# Mutational analysis of a minibinder against ribosomal protein S8

The target was ribosomal protein S8 from Basidiomycota.

Target sequence: MPLHADLCTILQNASRARLRSIPIASTKDNLSILSILLQHGFIHNVVRGTQTGPSPILYTSASPAARRLWVDLKFRPDDRPVLEKMNVVSKPSRKLTMDKDELLRFATGRRAKFVKPLDMGEIGIVDCGKNGWWEVRDAIRRGYGGEVVARVS

Starting binder sequence: GEEEFSEEESEELFSKAMARAVARMPKAFASPELRSMSDSERQKFFKRMFASAYKEVQKEFLAEANQ

This is the structural model for those sequences.
Amino acid sequence: MPLHADLCTILQNASRARLRSIPIASTKDNLSILSILLQHGFIHNVVRGTQTGPSPILYTSASPAARRLWVDLKFRPDDRPVLEKMNVVSKPSRKLTMDKDELLRFATGRRAKFVKPLDMGEIGIVDCGKNGWWEVRDAIRRGYGGEVVARVS
Amino acid sequence: GEEEFSEEESEELFSKAMARAVARMPKAFASPELRSMSDSERQKFFKRMFASAYKEVQKEFLAEANQ
Repeated sequence: MPLHADLCTILQNASRARLRSIPIASTKDNLSILSILLQHGFIHNVVRGTQTGPSPILYTSASPAARRLWVDLKFRPDDRPVLEKMNVVSKPSRKLTMDKDELLRFATGRRAKFVKPLDMGEIGIVDCGKNGWWEVRDAIRRGYGGEVVARVS
Repeated sequence: GEEEFSEEESEELFSKAMARAVARMPKAFASPELRSMSDSERQKFFKRMFASAYKEVQKEFLAEANQ
């Protein structure tokens, strides 16, 4: 199973459990996903650290296996999580890629590749290969296609 | 002895244990007692769940390696 499937499970369930801060394995893919979530307001903050807590200084000296990304989860004033759902779209058993035109349909209320279109306020995360990881609309703007990794609402 | 996992295996072990632990939190959170916990108490409860899940996943990894 890919590590980002675990990330989807971790973020969704930790938010439901009202955990304010959680550690994530420090991988390039996880950082790319968390950066998009931060940019779109689904999480409050990301801080580099180790298993003992957030500490950018200790992160630098830690072995790669000991490095963590500490995520501050975001909640509304009524204590409902901002990140309510996060689901894997492309799976190893059924890899799902979309070109720019398919992404446009996906983002604008049309089905693409038999996947339910993004809802209002929902974002999609696309692995565009050598072009990096982008939210669906950002990928469209840049003319990129790629693997639709996850959807977040 | 000391169990040595590759960097990739260590990241997978940690992520799987985290996923398992947080998945168990919503079930426990249905309890009114857990819903009234302070953030600090909730984090301590989670640490115990993670420790348990970590041991489970570690045993599974070691069992798989011995096949």

All structures and binding outcomes described here were computed, not measured.

## 1. Phe14 to Tyr and Arg42 to Asp

The sequence containing Phe14 to Tyr and Arg42 to Asp was predicted to bind far more loosely than its parent, the starting design. Binder Phe14, in helix 1, had rested against target Pro23, Ile24, Ala25 and Arg68. Binder Arg42, in helix 3, had contacted target Arg18 and Leu19 and hydrogen-bonded to the Arg18 backbone. The variant could not be placed reliably, so neither the added hydroxyl nor the reversed charge could be singled out.

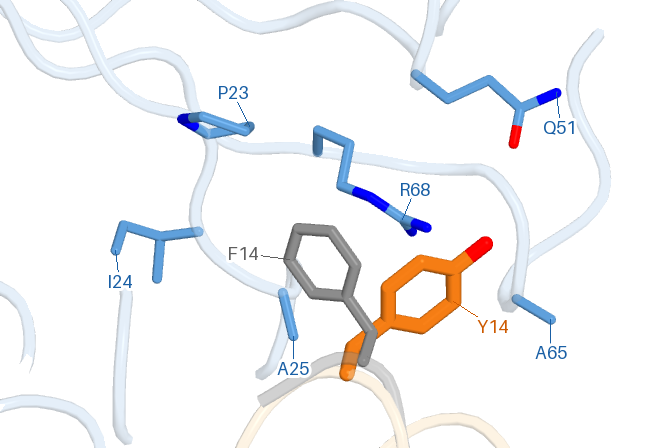
Phe14 to Tyr, overlaid on the parent's pose, with the old side chain gray, the new one orange and target residues, including Pro23, Ile24, Ala25 and Arg68, blue. Each close-up shows one of several predicted models, with close polar atoms joined by dashes; the text counts only contacts that most of the models share.

## 2. Phe46 to Asn

For the Phe46 to Asn variant, predicted binding was far worse. The parent's ring, in helix 3, lay against target Leu19, whereas the variant gave no dependable model of the complex. A small polar amide was probably a poor substitute in this hydrophobic contact.

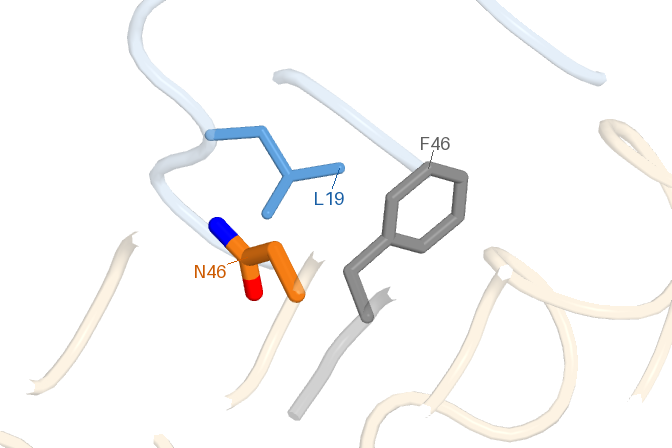
Phe46 to Asn beside target Leu19.

## 3. Met18 to Leu

The Met18 to Leu variant was predicted to be a far worse binder than the parent. From helix 1, methionine had reached target Ile10 and Pro23; leucine retained only Ile10. Binder Glu7, Glu11 and Ser15 also lost contact with target Pro64, Thr27 and Asp6, respectively, suggesting that the shorter, branched side chain altered how the helix sat.

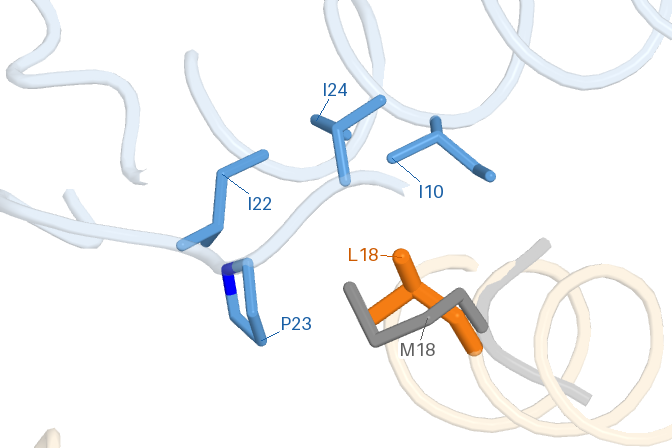
Met18 to Leu with target Ile10, Ile22, Pro23 and Ile24.

## 4. Phe29 to Gly and Gln43 to Leu

With Phe29 to Gly and Gln43 to Leu, computed affinity came out about even with the parent's. Binder Phe29 had only grazed target Arg16, Ala17 and Arg18, while Gln43 had hydrogen-bonded to the backbone of target Ser21. Neither replacement made lasting contact. Rearrangements may have compensated: binder Met25 reached target Leu19, and binder Arg42 exchanged Leu19 for a hydrogen bond to the target's Ala17 backbone, though it also approached the like charge of Arg18.

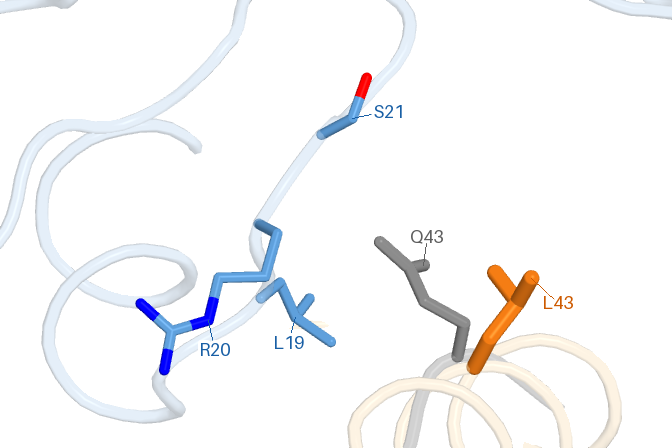
Gln43 to Leu with target Leu19, Arg20 and Ser21.

## 5. Glu7 to Pro and Phe46 to Asp

The predicted outcome of Glu7 to Pro with Phe46 to Asp was a large loss of binding. Binder Glu7 had touched target Pro64, and Phe46 had covered target Leu19, but the variant's placement was uncertain. Proline could have disturbed helix 1, and aspartate could have put a charge against a hydrophobic surface; their effects were not separated.

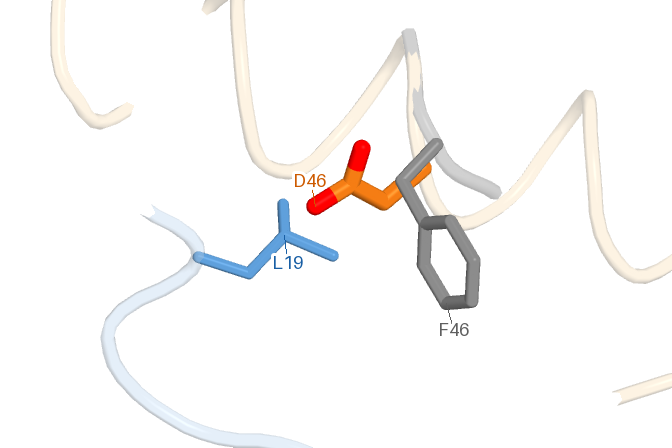
Phe46 to Asp, overlaid on the parent's pose, beside target Leu19.

## 6. Ala19 to Glu

The sequence containing Ala19 to Glu was predicted to bind much more loosely. Binder Ala19, in helix 1, had fitted against target Asp6, Thr9 and Ile10. Glutamate kept Thr9 and Ile10 but lost Asp6, while binder Met25 gained target Leu19. A long acidic side chain was plausibly ill suited to a site bordered by aspartate and isoleucine.

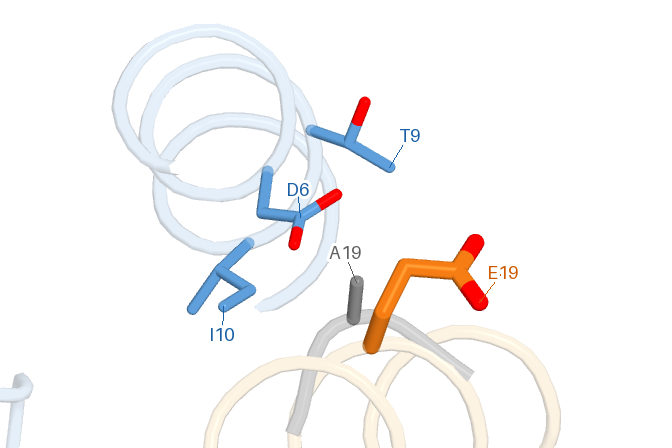
Ala19 to Glu with target Asp6, Thr9 and Ile10.

## 7. Met18 to Phe and Met25 to Lys

For the variant combining Met18 to Phe and Met25 to Lys, modelled binding was far worse. In the parent, Met18 met target Ile10 and Pro23, and Met25 met target Ala17. No trustworthy arrangement emerged for the variant. Crowding by the rigid ring, a charge at a nonpolar contact, or both may have been responsible.

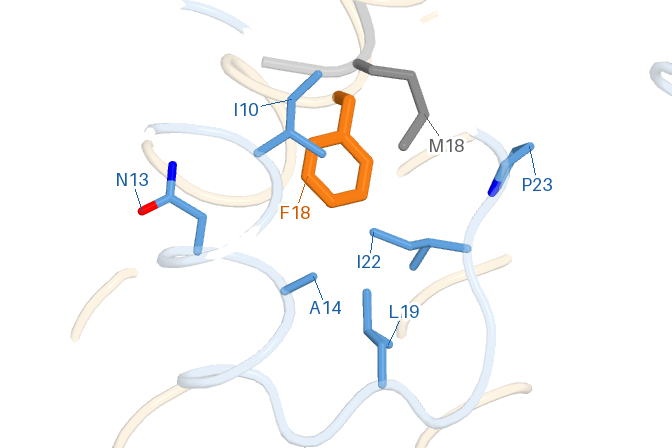
Met18 to Phe with nearby target residues, including Ile10, Ile22 and Pro23.

## 8. Glu7 to His and Arg42 to Lys

The variant with Glu7 to His and Arg42 to Lys was predicted to be a worse binder than the parent. Histidine preserved the contact with target Pro64. Lysine lost the hydrogen bond to the target's Arg18 backbone and merely brushed Ala17, Arg18 and Leu19. This suggested that positive charge alone could not replace arginine's reach and hydrogen bonding, although histidine may also have contributed.

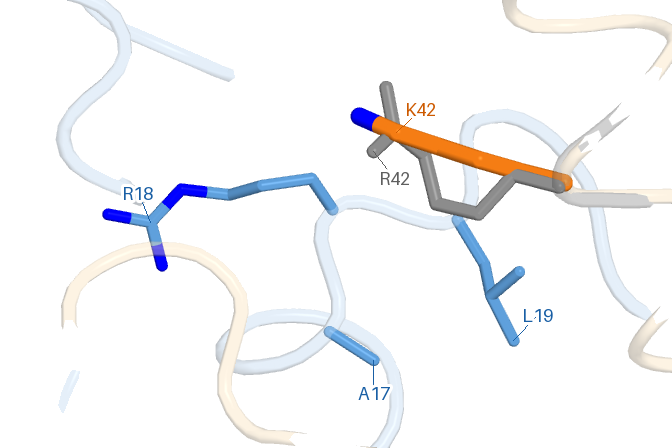
Arg42 to Lys with target Ala17, Arg18 and Leu19.

## 9. Ala19 to Val

The computed affinity of the Ala19 to Val variant came out ahead, and it became the parent. Valine kept target Asp6 and Ile10 but relinquished Thr9, and binder Met25 gained target Leu19. That gain had also accompanied the unfavorable glutamate, so the likelier explanation was the fit of a compact, uncharged, more hydrophobic side chain against target Ile10.

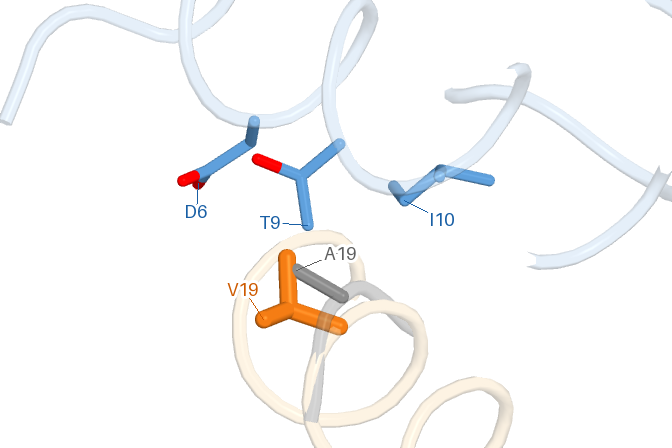
Ala19 to Val with target Asp6, Thr9 and Ile10.

## 10. Ser40 to Glu

Ser40 to Glu produced essentially no change in predicted binding. Neither side chain at this position in the binder's helix 3 engaged the target consistently, which probably explained why the added charge mattered so little.

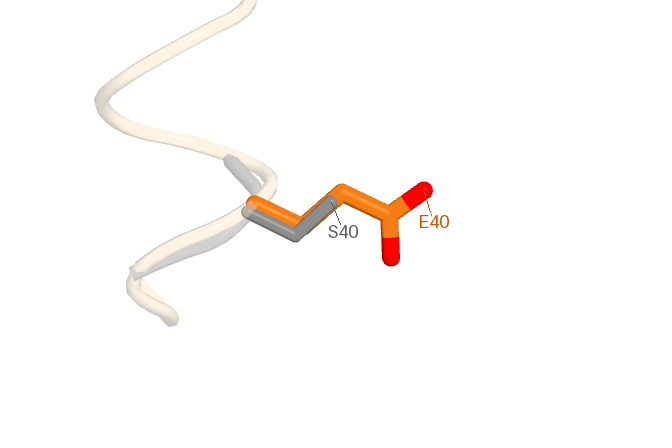
Ser40 to Glu, with no target residue near enough to be drawn.

## 11. Gln43 to Val

The sequence containing Gln43 to Val was predicted to bind about as tightly as the parent. Valine gave up the hydrogen bond to the target's Ser21 backbone, and binder Asp39 no longer packed against target Arg20. As in the earlier variant with leucine here, the hydrogen bond appeared dispensable.

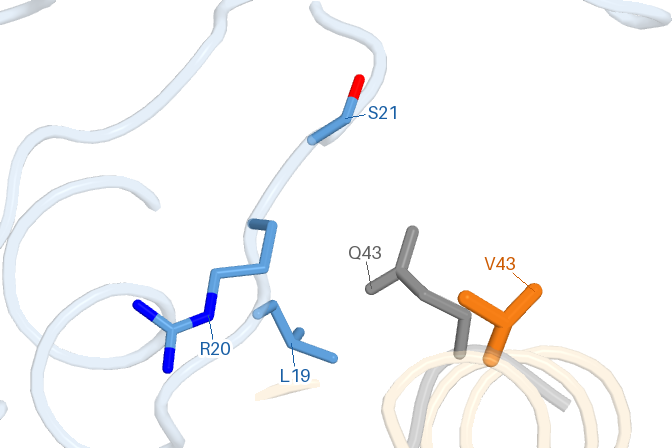
Gln43 to Val with target Leu19, Arg20 and Ser21.

## 12. Phe14 to Leu and Phe46 to Tyr

For the variant carrying Phe14 to Leu and Phe46 to Tyr, predicted binding was far worse. Leucine retained target Ala25 and Arg68 but lost Pro23 and Ile24, while tyrosine extended beyond target Leu19 to Ile22 and Pro23. Elsewhere in the binder, Ser15 gained a hydrogen bond to target Asp6, Met18 reached target Ile24, and Val22 lost target Ala14. Losing the ring at position 14 may have outweighed the gains, but the tyrosine hydroxyl could also have been costly.

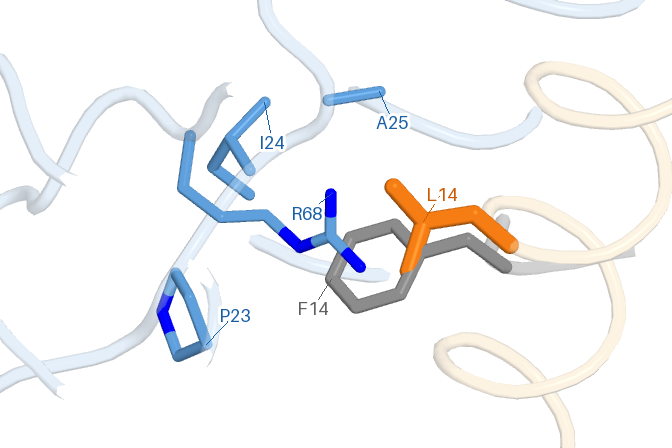
Phe14 to Leu with target Pro23, Ile24, Ala25 and Arg68.

## 13. Met18 to Ile

The Met18 to Ile variant was modelled as a far worse binder than the parent. Isoleucine kept target Ile10 and Pro23 and added Ile22, which binder Phe46 also reached, so the contacts did not explain the loss. Taken with the leucine result, it suggested that the site favored methionine's flexible, unbranched shape.

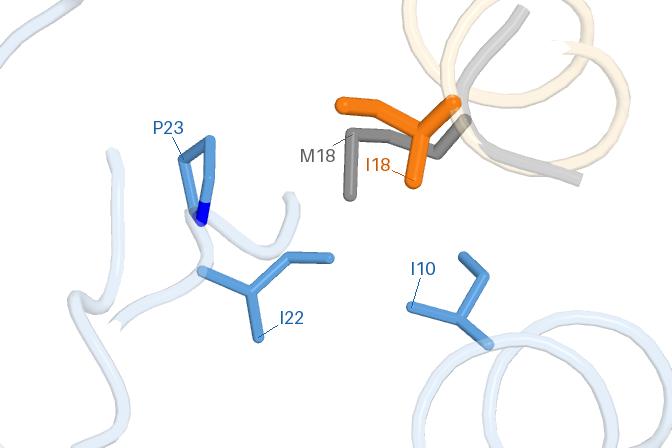
Met18 to Ile with target Ile10, Ile22 and Pro23.

## 14. Ser15 to Asp

The predicted affinity of the Ser15 to Asp variant came out roughly level with the parent's. Both side chains lay against target Asp6, and aspartate brought a like charge close to it. Exposure to solvent may have softened the repulsion.

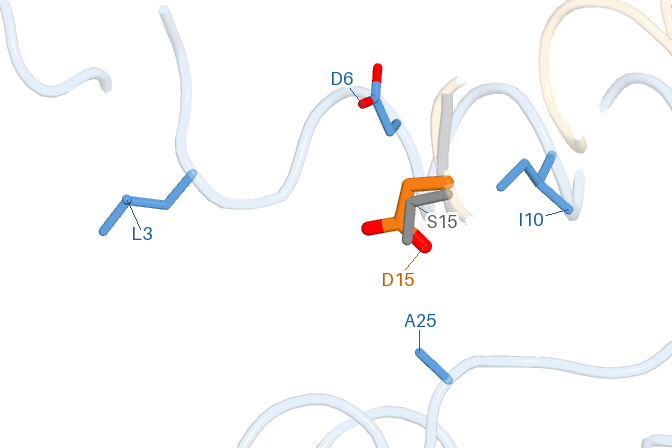
Ser15 to Asp with target Leu3, Asp6, Ile10 and Ala25.

## 15. Met25 to Phe

The outcome of Met25 to Phe was a large loss in predicted binding. Phenylalanine touched target Ala17 and Leu19, as methionine had, but binder Val22 lost target Ala14. The bulkier ring may have wedged this part of helix 1 away from the surface.

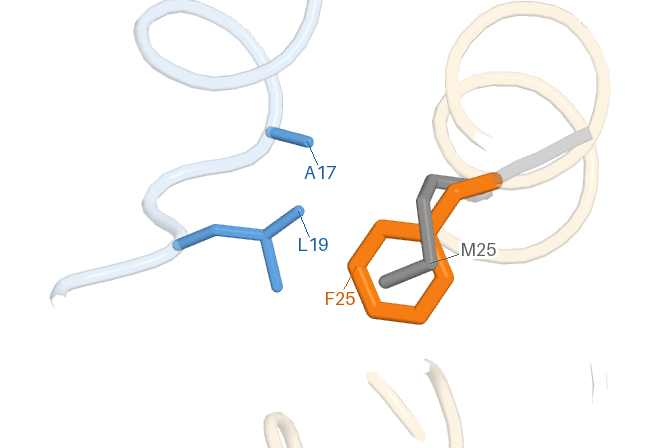
Met25 to Phe with target Ala17 and Leu19.

## 16. Pro26 to Ala

The sequence containing Pro26 to Ala was predicted to bind more tightly and became the parent. Proline had made no persistent contact, whereas alanine settled against target Asn13 and Arg16. Binder Ser15 gained a hydrogen bond to target Asp6 and Phe29 met target Ala17, although Met25 lost target Ala17 and Leu19. Proline lacks the backbone amide hydrogen used in helical bonding, so its replacement may have let helix 1 fit the target better.

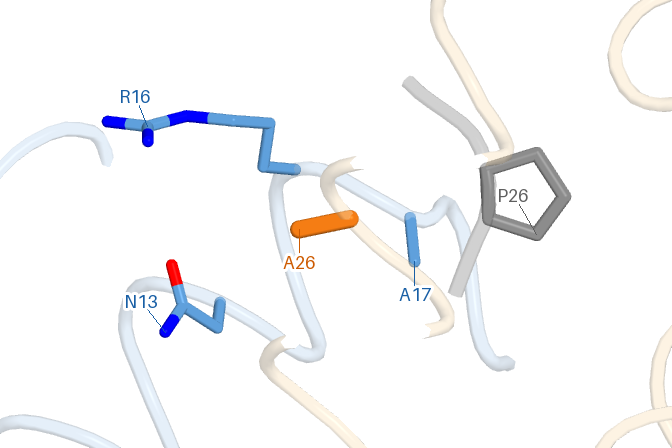
Pro26 to Ala, with the earlier binder overlaid on the new pose, beside target Asn13, Arg16 and Ala17.

## 17. Glu11 to Ile and Val22 to Thr

For the variant with Glu11 to Ile and Val22 to Thr, predicted binding was better, and both mutations were carried forward. Binder Glu11 by then only skimmed target Leu3, Ser26, Thr27 and Pro64; isoleucine made nonpolar contact with target Leu3 and Ala65. Threonine kept target Asn13 but lost Ile10 and Ala14, and binder Ser15 lost its hydrogen bond to target Asp6. The new hydrophobic packing was a plausible source of the gain, but neither mutation was tested alone.

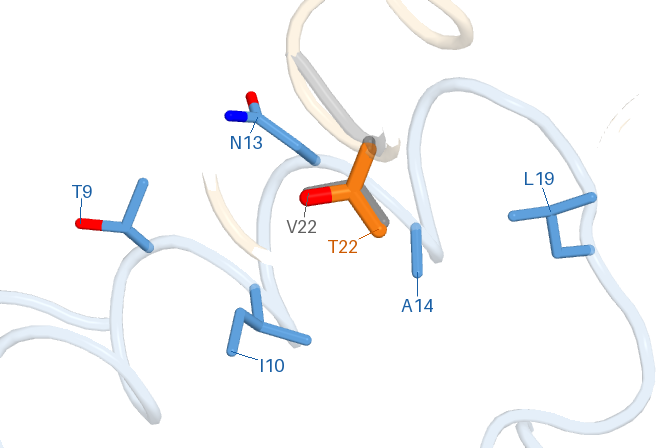
Val22 to Thr with nearby target residues, including Ile10, Asn13 and Ala14.

## 18. Ser10 to Leu and Asp39 to Tyr

The variant with Ser10 to Leu and Asp39 to Tyr was predicted to be about as good a binder as the parent. Leucine firmed up serine's marginal contact with target Ala65, and binder Ala26 regained target Arg16. Tyrosine, in helix 3, stayed against target Arg20 but forfeited aspartate's salt bridge. These effects were presumably small or offsetting, and neither mutation was retained.

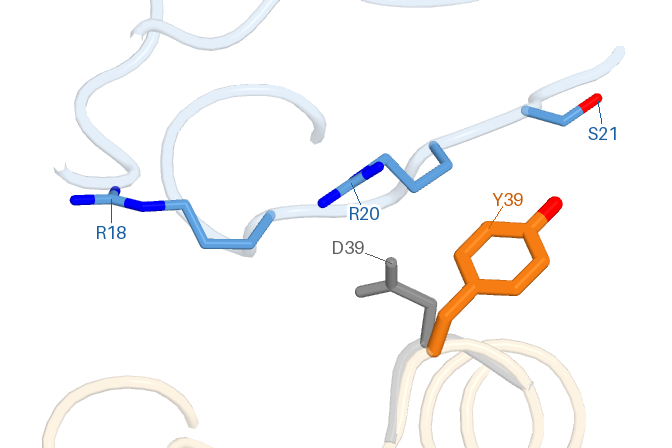
Asp39 to Tyr with target Arg18, Arg20 and Ser21.

## 19. Asp39 to Tyr

With Asp39 to Tyr alone, computed affinity came out about even with the parent's. The salt bridge to target Arg20 gave way to packing against target Arg18 and Arg20 and a hydrogen bond to target Asp79, apparently a fair exchange. This also implied that Ser10 to Leu had added little.

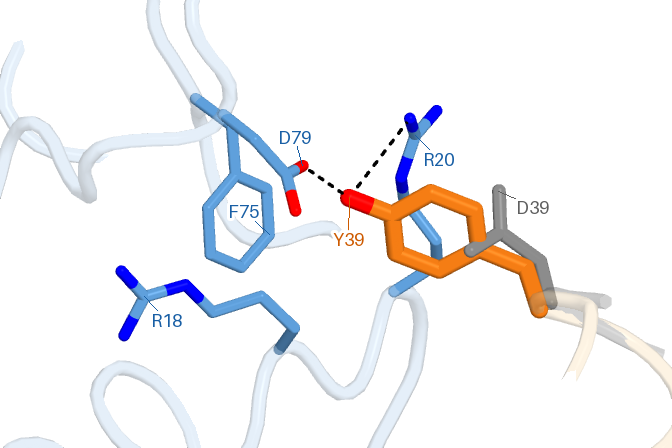
Asp39 to Tyr with target Arg18, Arg20, Phe75 and Asp79.

## The final design and the target's preferences

The best design was variant 17, which carried Glu11 to Ile, Ala19 to Val, Val22 to Thr and Pro26 to Ala. It was predicted to bind far better than the starting design, with a confidently modelled interface.

Final binder sequence: GEEEFSEEESIELFSKAMVRATARMAKAFASPELRSMSDSERQKFFKRMFASAYKEVQKEFLAEANQ

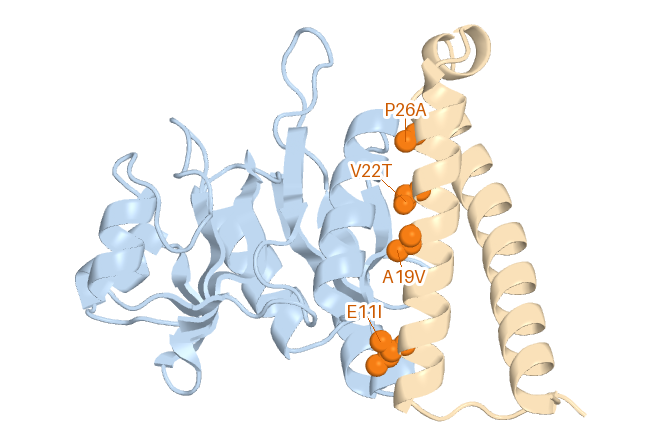
The final complex, with the target pale blue, the binder pale orange and side chains that differ from the start as orange spheres.

The predictions favored a closely fitted, largely hydrophobic interface. In the binder's helix 1, this meant phenylalanine at 14 against target Pro23 to Ala25 and Arg68, methionine at 18 against target Ile10 and Pro23, and methionine at 25 near target Leu19. In helix 3, it meant phenylalanine at 46 on target Leu19 and arginine at 42 beside target Arg18 and Leu19. The evidence for positions 14 and 42 came only from paired mutations.

Predicted affinity rose with a compact valine at binder position 19, a helix-compatible alanine at 26, and isoleucine at 11 together with threonine at 22. Positions 10, 15, 39, 40 and 43 tolerated the substitutions tried, even at the cost of a salt bridge or hydrogen bond. The predictions disfavored branched side chains at 18, glutamate at 19, a bulky ring at 25 and small polar residues at 46. Side-chain shape appeared to matter more to this target than simply adding contacts.